Designing a nanobody against ribosomal protein S3Ae

The target is 30S ribosomal protein S3Ae, or a domain of it: MAIKRKKKKEWIPIVSPEYLGKKEIGEILVDEKEKAIGRRIILSVIDVTGDYNKYYMKIGFMVTKVQDGKALLDFDSIECLRDYIARMVLRRVTRIDAIQDLKTKDGYLLRVKSIIVVYSKITRDIQRKLRSKAEEMIKNFVENSDIGNFVNSVLNDSWKNKIIKELNKIYPVRYFEFRKIEVKKRPSQ

The starting nanobody, numbered sequentially along its chain, is: QVQLQESGGGLVQAGGSLRLSCAASGHISSIGSMGWFRQAPGKEREFVGAIRLSRGRTSYADSVKDRFTISRDNAKNTVYLEMNNLKPEDTAVYYCAAEVYRLEGGQLIFSQFYWGQGTQVTVSS

Modelled complex:
């Protein structure tokens, strides 16, 4: 019976996607480099982008390739921290949620969860108008974007700011946020 | 769990100085960075500065660069914010914050930001 030596684990770099600068943003511990494929890694947005005002967001990646001893990442998720979302709804407010399964131009199927928070009492008719407007805008943004443009537009608040502006025309909103986005299916590669 | 305790806030005249302290306790080995945010009434919480605990790199918001300095006690789990040449615009509640990561199955996972209860800094003109 042959005695097999136990392989020592090694740290390999993880590299952000090209649309996020293709930078080494951390390391993962692996037994064998190819076994890294399919692993999910969750980092603070601060550690990926350097934007300290995103202290309330985490971003997830999946290892899709191992190349030159490095784990190459693709976008997997964005999520607001639970404590941040909980603070938005502490007082008497109306919370409006939307959940949409949407496909990017380049074939990513995303589940996009968004939240609208409005002070006090509003009619159900106004709630429906706010939700419908947000859903319409989000659908148009996602369907006309590649994954890289989508991710960067969420991280730099460009879509959030446009949505808030349009919602305010219907009724003043306190908050709008992409509270969670997750990749449900990647395009075939 | 991580707990953070701030101290050192107070009232100071413009041009003056204050030193804030933040002591960390609990599962401190999981802390990747510590830092400071501030929130003035009616405004959003904004970044002030942070230090990465592994190598001691510091980062600062542009509005406080060259006036504020973050340091840590080598032997303790305490981070300091030295605030010099204070301006009335620096008036806010200052919060200590810690980025917490953990290893699960060999994967590094951002868990949470932990916050202190805050300490008031008031700069009179």
């Amino acid at each position: 019976m042959a005695i097999k030596r136990k392989k020592k684990k090694e740290w390999i770099p993880i590299v952000s996607p090209e649309y996020l600068g293709k930078k080494e943003i951390g390391e993962i511990l692996v037994d064998e480099k190819e076994k890294a494929i399919g692993r999910r890694i969750i980092l603070s947005v601060i550690d990926v982008t350097g934007d300290y005002n995103k202290y309330y967001m985490k971003i997830g990646f999946m290892v899709t390739k191992v190349q030159d001893g490095k784990a190459l990442l693709d976008f997997d998720s964005i999520e607001c921290l639970r404590d941040y979302i909980a603070r938005m709804v502490l007082r008497r407010v109306t919370r409006i949620d939307a959940i949409q399964d949407l496909k990017t131009k380049d074939g990513y199927l995303l589940r996009v969860k968004s939240i609208i928070v409005v002070y006090s009492k509003i009619t159900r008719d106004i709630q429906r108008k706010l939700r419908s407007k947000a859903e319409e805008m989000i659908k148009n943004f996602v369907e006309n974007s590649d994954i890289g443009n989508f991710v960067n537009s969420v991280l730099n608040d460009s879509w959030k700011n446009k949505i808030i502006k349009e919602l305010n025309k219907i009724y003043p909103v306190r908050y709008f946020e992409f509270r969670k986005i997750e990749v449900k299916k990647r395009p075939s590669q | 769990q991580v707990q953070l305790q701030e101290s050192g806030g107070g009232l100071v005249q413009a041009g003056g100085s204050l030193r804030l302290s933040c002591a960390a306790s609990g599962h401190i080995s999981s802390i990747g960075s510590m830092g400071w945010f501030r929130q003035a009434p009616g405004k959003e919480r904004e970044f002030v500065g942070a230090i990465r605990l592994s190598r001691g790199r510091t980062s600062y918001a542009d509005s406080v660069k060259d006036r504020f300095t973050i340091s840590r006690d080598n032997a303790k789990n305490t981070v300091y914010l030295e605030m010099n040449n204070l301006k009335p615009e620096d008036t806010a509640v200052y919060y200590c914050a810690a980025e917490v990561y953990r290893l699960e199955g060999g994967q590094l996972i951002f868990s949470q930001f932990y916050w202190g209860q805050g300490t008031q800094v008031t700069v009179s003109s």

All structures and binding effects described here are computed predictions, not measurements.

Problem: What does G106V+F113G do to the starting design, the first baseline?

Solution: The variant is less likely to bind, by the model, and has no reliable pose. In CDR3, G106 only grazes the target's I28 and R39, while F113 rests against its I46 and Y55. Losing that ring is a plausible cause, but the two mutations cannot be separated.

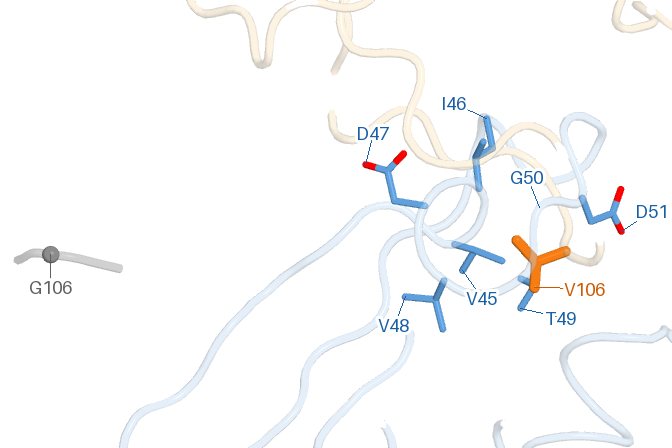
G106V overlaid on the baseline pose near target residues V45 to D51, with the old side chain gray, the new one orange and the target blue. Only one of the repeated predictions is pictured each time, with dashes for its possible hydrogen bonds; the text counts only contacts that most of the models share.

Problem: How does Q107F in CDR3 fare?

Solution: The predicted chance of binding stays about level, so the baseline stands. Q107 skims the target's R39 and R40, whereas phenylalanine lies against R39, and the binder's F110 gains packing with target I42. Aromatic rings pair well with arginine, but this contact seems to add little.

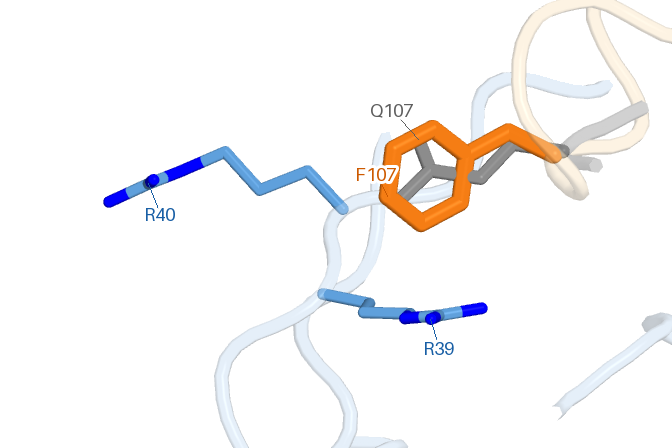
Q107F with target R39 and R40.

Problem: What happens with R52L in CDR2?

Solution: The model rates binding as less likely and cannot place the variant with confidence. R52 forms a salt bridge with the target's D47, which uncharged leucine cannot replace. That pairing probably helps anchor the nanobody, and R52 stays.

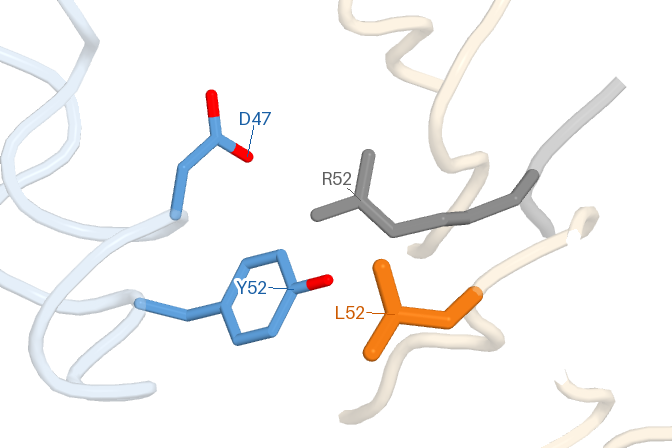
R52L with target D47 and Y52.

Problem: What comes of Q107Y+Q112K, both in CDR3?

Solution: By the model, binding is about as likely as before, and neither mutation is kept. Tyrosine turns light contact with the target's R39 and R40 into packing. Lysine gives up Q112's hydrogen bond to target D83 and finds no stable partner. The effects may cancel, or both may be small.

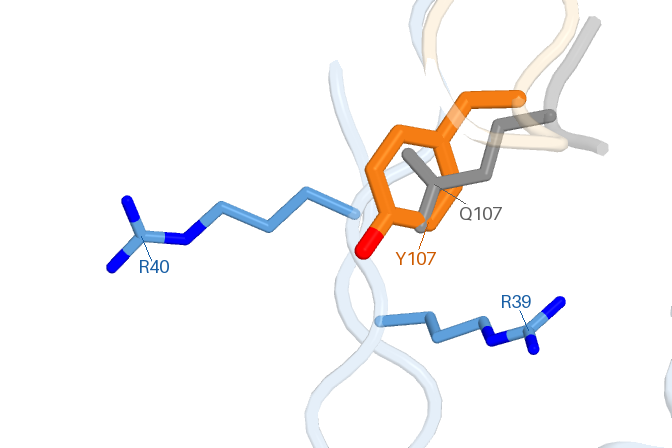
Q107Y with target R39 and R40.

Problem: How does E99Y in CDR3 compare with the baseline?

Solution: Its predicted likelihood of binding is much the same, so it is set aside. E99 hydrogen-bonds to the target's S44 but sits near the similarly charged D47. Tyrosine removes both the repulsion and the bond, and packs against S44 and I46, while the binder's F113 loses I46. This looks like an even trade.

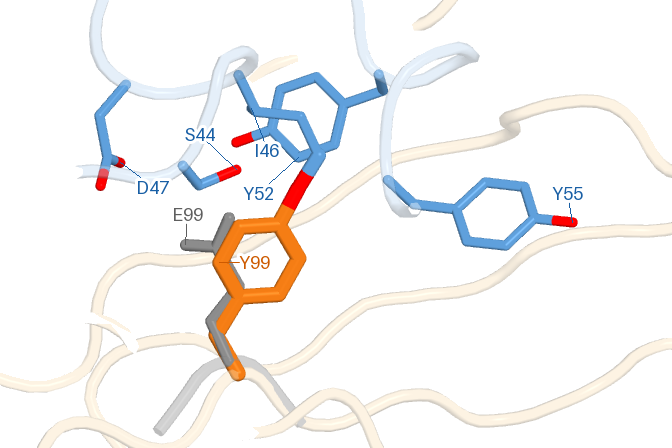
E99Y with target S44, I46, D47, Y52 and Y55.

Problem: What is the effect of L108M in CDR3?

Solution: The model finds binding neither more nor less likely, and L108 remains. Leucine brushes the target's I41, I42 and L43, and methionine brushes just I41 and I42, so this hydrophobic swap probably has little to act on. Elsewhere, binder R45 comes near target R87, a like charge.

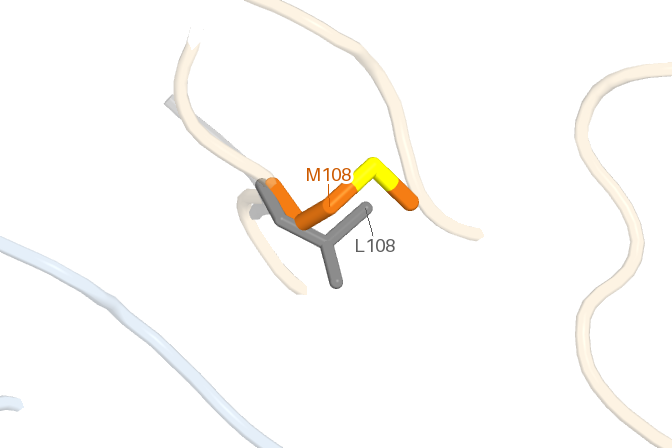
L108M, with no target residue close enough to draw.

Problem: What follows from S33D+E99R, in CDR1 and CDR3?

Solution: This variant is more likely to bind, by the model, and becomes the baseline. S33 has no lasting contact, but D33 hydrogen-bonds to the target's Y52. R99 keeps the hydrogen bond to target S44, packs against I46 and replaces repulsion from D47 with a salt bridge. The gain comes despite binder R45 nearing target R87. Charge matching is an appealing explanation, though neither mutation is tested alone.

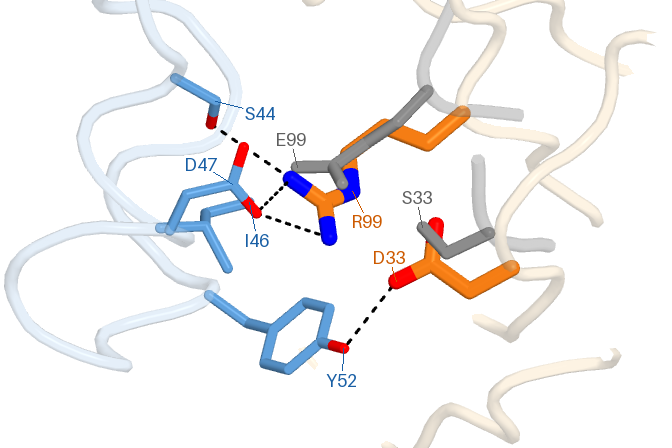
S33D+E99R with target S44, I46, D47 and Y52.

Problem: Where does F110L in CDR3 lead?

Solution: Binding becomes more likely in the model, and L110 joins the baseline. F110 packs against the target's S44 and L81, while leucine only grazes S44 and D47. The pose shifts, and the binder's I109 settles against target L43. The smaller side chain may let its neighbor sit better.

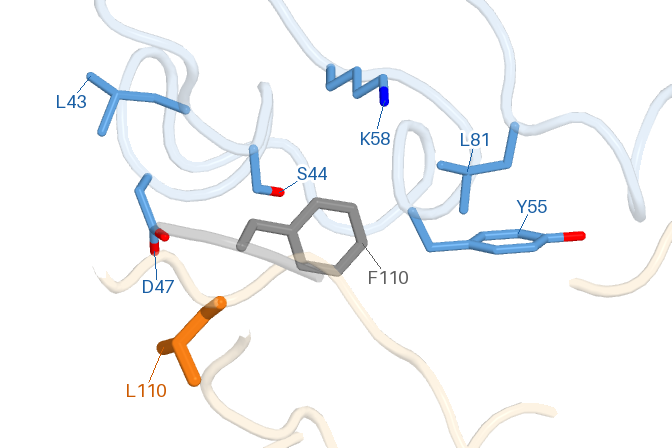
F110L with target L43, S44, D47, Y55, K58 and L81.

Problem: What does Q107G do?

Solution: The model again judges the variant more likely to bind, and it becomes the baseline. Q107, by now against the target's I41, gives way to a glycine that skims W11 and E27. As the pose moves, binder G106 forms a backbone-to-backbone hydrogen bond with target L29, Q112 packs against target L81, and F113 reaches target Y52, although I109 leaves target I42. Glycine's flexibility may let the loop adopt a shape unavailable to glutamine or the aromatics tried earlier.

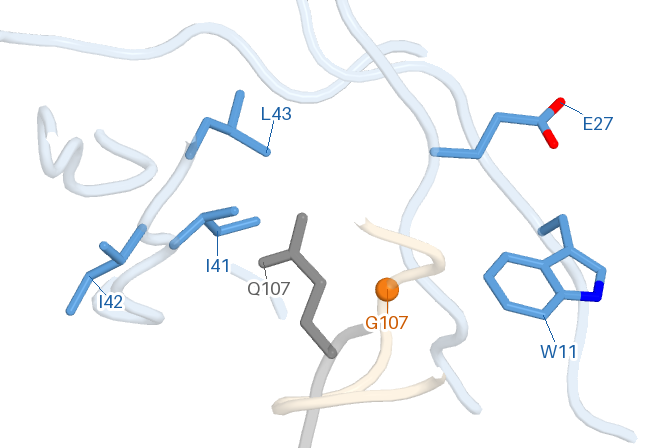
Q107G with target W11, E27, I41, I42 and L43.

Problem: How does I28T+L110F, in CDR1 and CDR3, turn out?

Solution: It is far less likely to bind, by the model, and is dropped. Binder position 28 has no stable contact either way. L110 grazes the target's D47, and the restored phenylalanine grazes I42 instead. Binder I109, Q112 and F113 lose their packing with target L43, L81 and Y52, respectively. The earlier result at 110 points to the ring, though I28T may contribute.

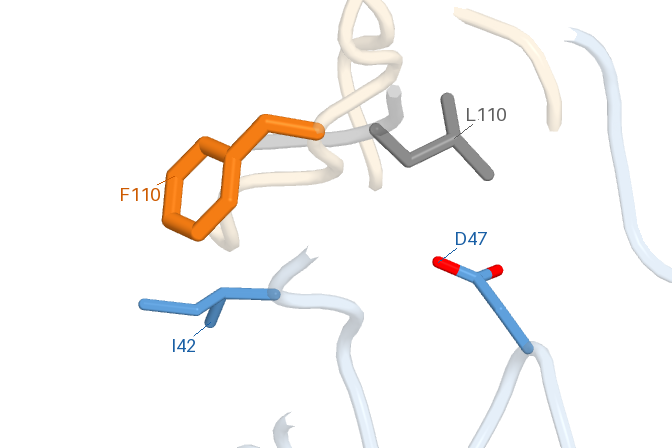
L110F with target I42 and D47.

Problem: What about L108Y+S111T, both in CDR3?

Solution: The predicted likelihood of binding falls sharply, and the baseline holds. L108 lightly touches the target's W11 and E27, but tyrosine has no consistent partner. S111 has none either, and threonine merely brushes target S44 and L81. Binder I109 regains target I42, while Q112 loses L81 and F113 loses Y52. Either mutation could be disturbing the loop.

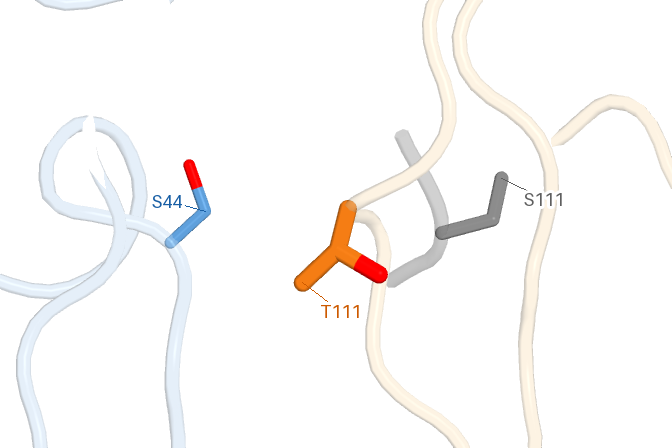
S111T with target S44.

Problem: What results from G106D+L108Y?

Solution: The model makes this variant much less likely to bind, so it is discarded. Position 106 trades its backbone bond with the target's L29 for a salt bridge to R39, and Y108 again loses leucine's light contacts. Once more, binder I109 gains target I42 as Q112 and F113 lose L81 and Y52. The repeated pattern casts suspicion on the shared L108Y.

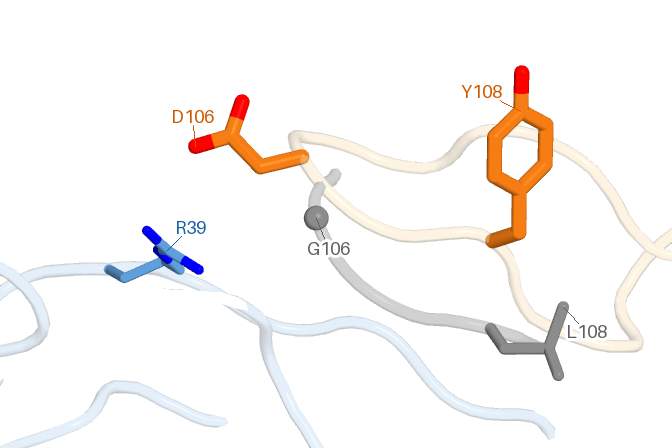
G106D+L108Y with target R39.

Problem: What does G106D do alone?

Solution: Binding is less likely than for the baseline, by the model, so G106 stays. Aspartate keeps the backbone bond to the target's L29, packs against that residue and forms a salt bridge with R39. These contacts do not explain the decline; perhaps the loop needs glycine's freedom. The steeper fall in the previous variant suggests that L108Y adds harm of its own.

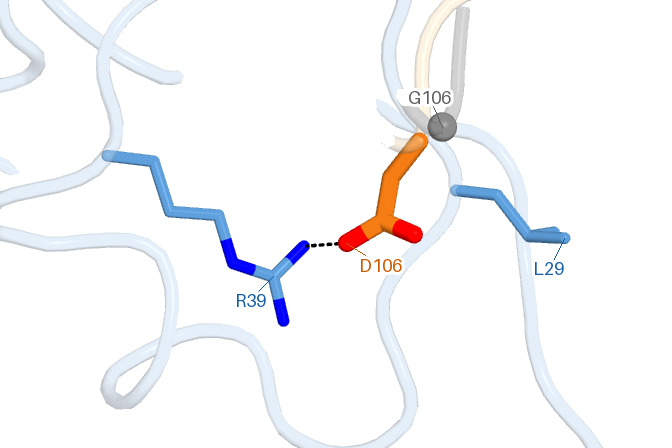
G106D with target L29 and R39.

Problem: How does F113I perform?

Solution: Its modelled chance of binding is far lower, and F113 is retained. The phenylalanine spans the target's I46, Y52 and Y55, whereas isoleucine reaches Y55 and L81. The pose shifts, with binder S59 and L110 packing against target Y52 and L81, and R99 hydrogen-bonding to target S44. However, binder G106, I109 and Q112 lose target L29, L43 and L81. A shorter, branched side chain apparently cannot replace a flat ring among these tyrosines.

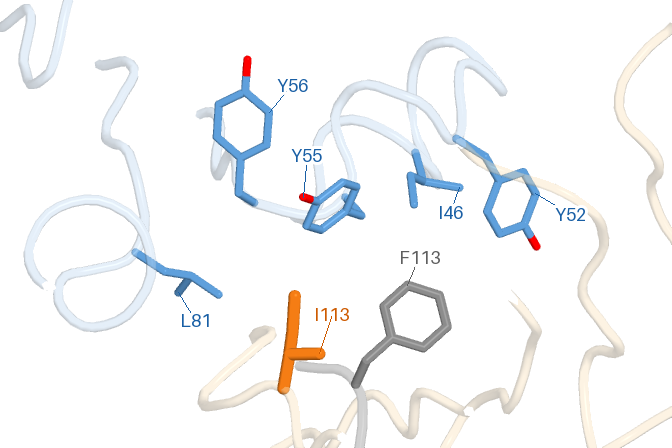
F113I with target I46, Y52, Y55, Y56 and L81.

Problem: What is the result of R52K+F113I?

Solution: This variant is far less likely to bind, by the model, and is not kept. It has no dependable pose, so what replaces R52's salt bridge to target D47 and F113's packing with target I46, Y52 and Y55 is unknown. Lysine keeps the charge but lacks arginine's broad hydrogen-bonding group. Since F113I alone already causes a large drop, lysine's share is uncertain.

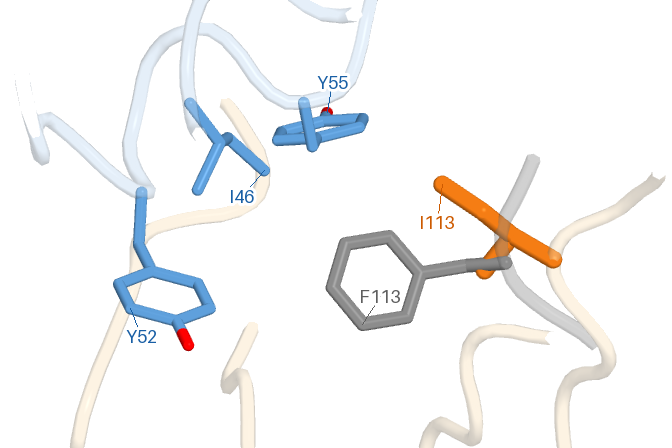
F113I overlaid on the baseline pose, with target I46, Y52 and Y55.

The best design carries S33D+E99R+Q107G+F110L, has a confidently predicted interface and is far more likely to bind than the start, by the model: QVQLQESGGGLVQAGGSLRLSCAASGHISSIGDMGWFRQAPGKEREFVGAIRLSRGRTSYADSVKDRFTISRDNAKNTVYLEMNNLKPEDTAVYYCAARVYRLEGGGLILSQFYWGQGTQVTVSS

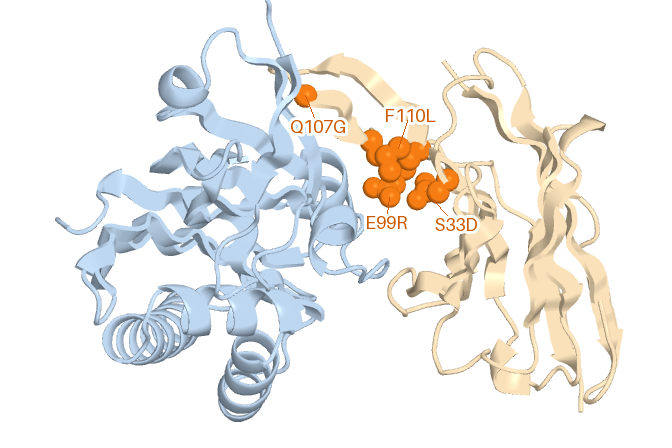
The final complex, with the target pale blue, the binder pale orange and side chains changed from the start as orange spheres.

The predictions favor a binder that covers the target's Y52 and Y55 with aromatic and other nonpolar side chains. Binder F113 contacts both, along with target I46, supported by framework F37, F47 and W115 and by A50 in CDR2. D33 adds a hydrogen bond to Y52, and the backbone of F47 makes one to target N53. The target's D47 is best met with positive charge, supplied by arginines at binder positions 52 and 99.

In CDR3, the predictions favor glycines at 106 and 107 and leucine at 110, an arrangement in which G106 bonds to the backbone of target L29, I109 packs against target L43 and Q112 against target L81. They argue against removing the ring at 113 or the charge at 52, against aspartate at 106, and probably against aromatics at 108 and 110. Reaching for the target's R39, whether by packing or by a salt bridge, brings no predicted gain.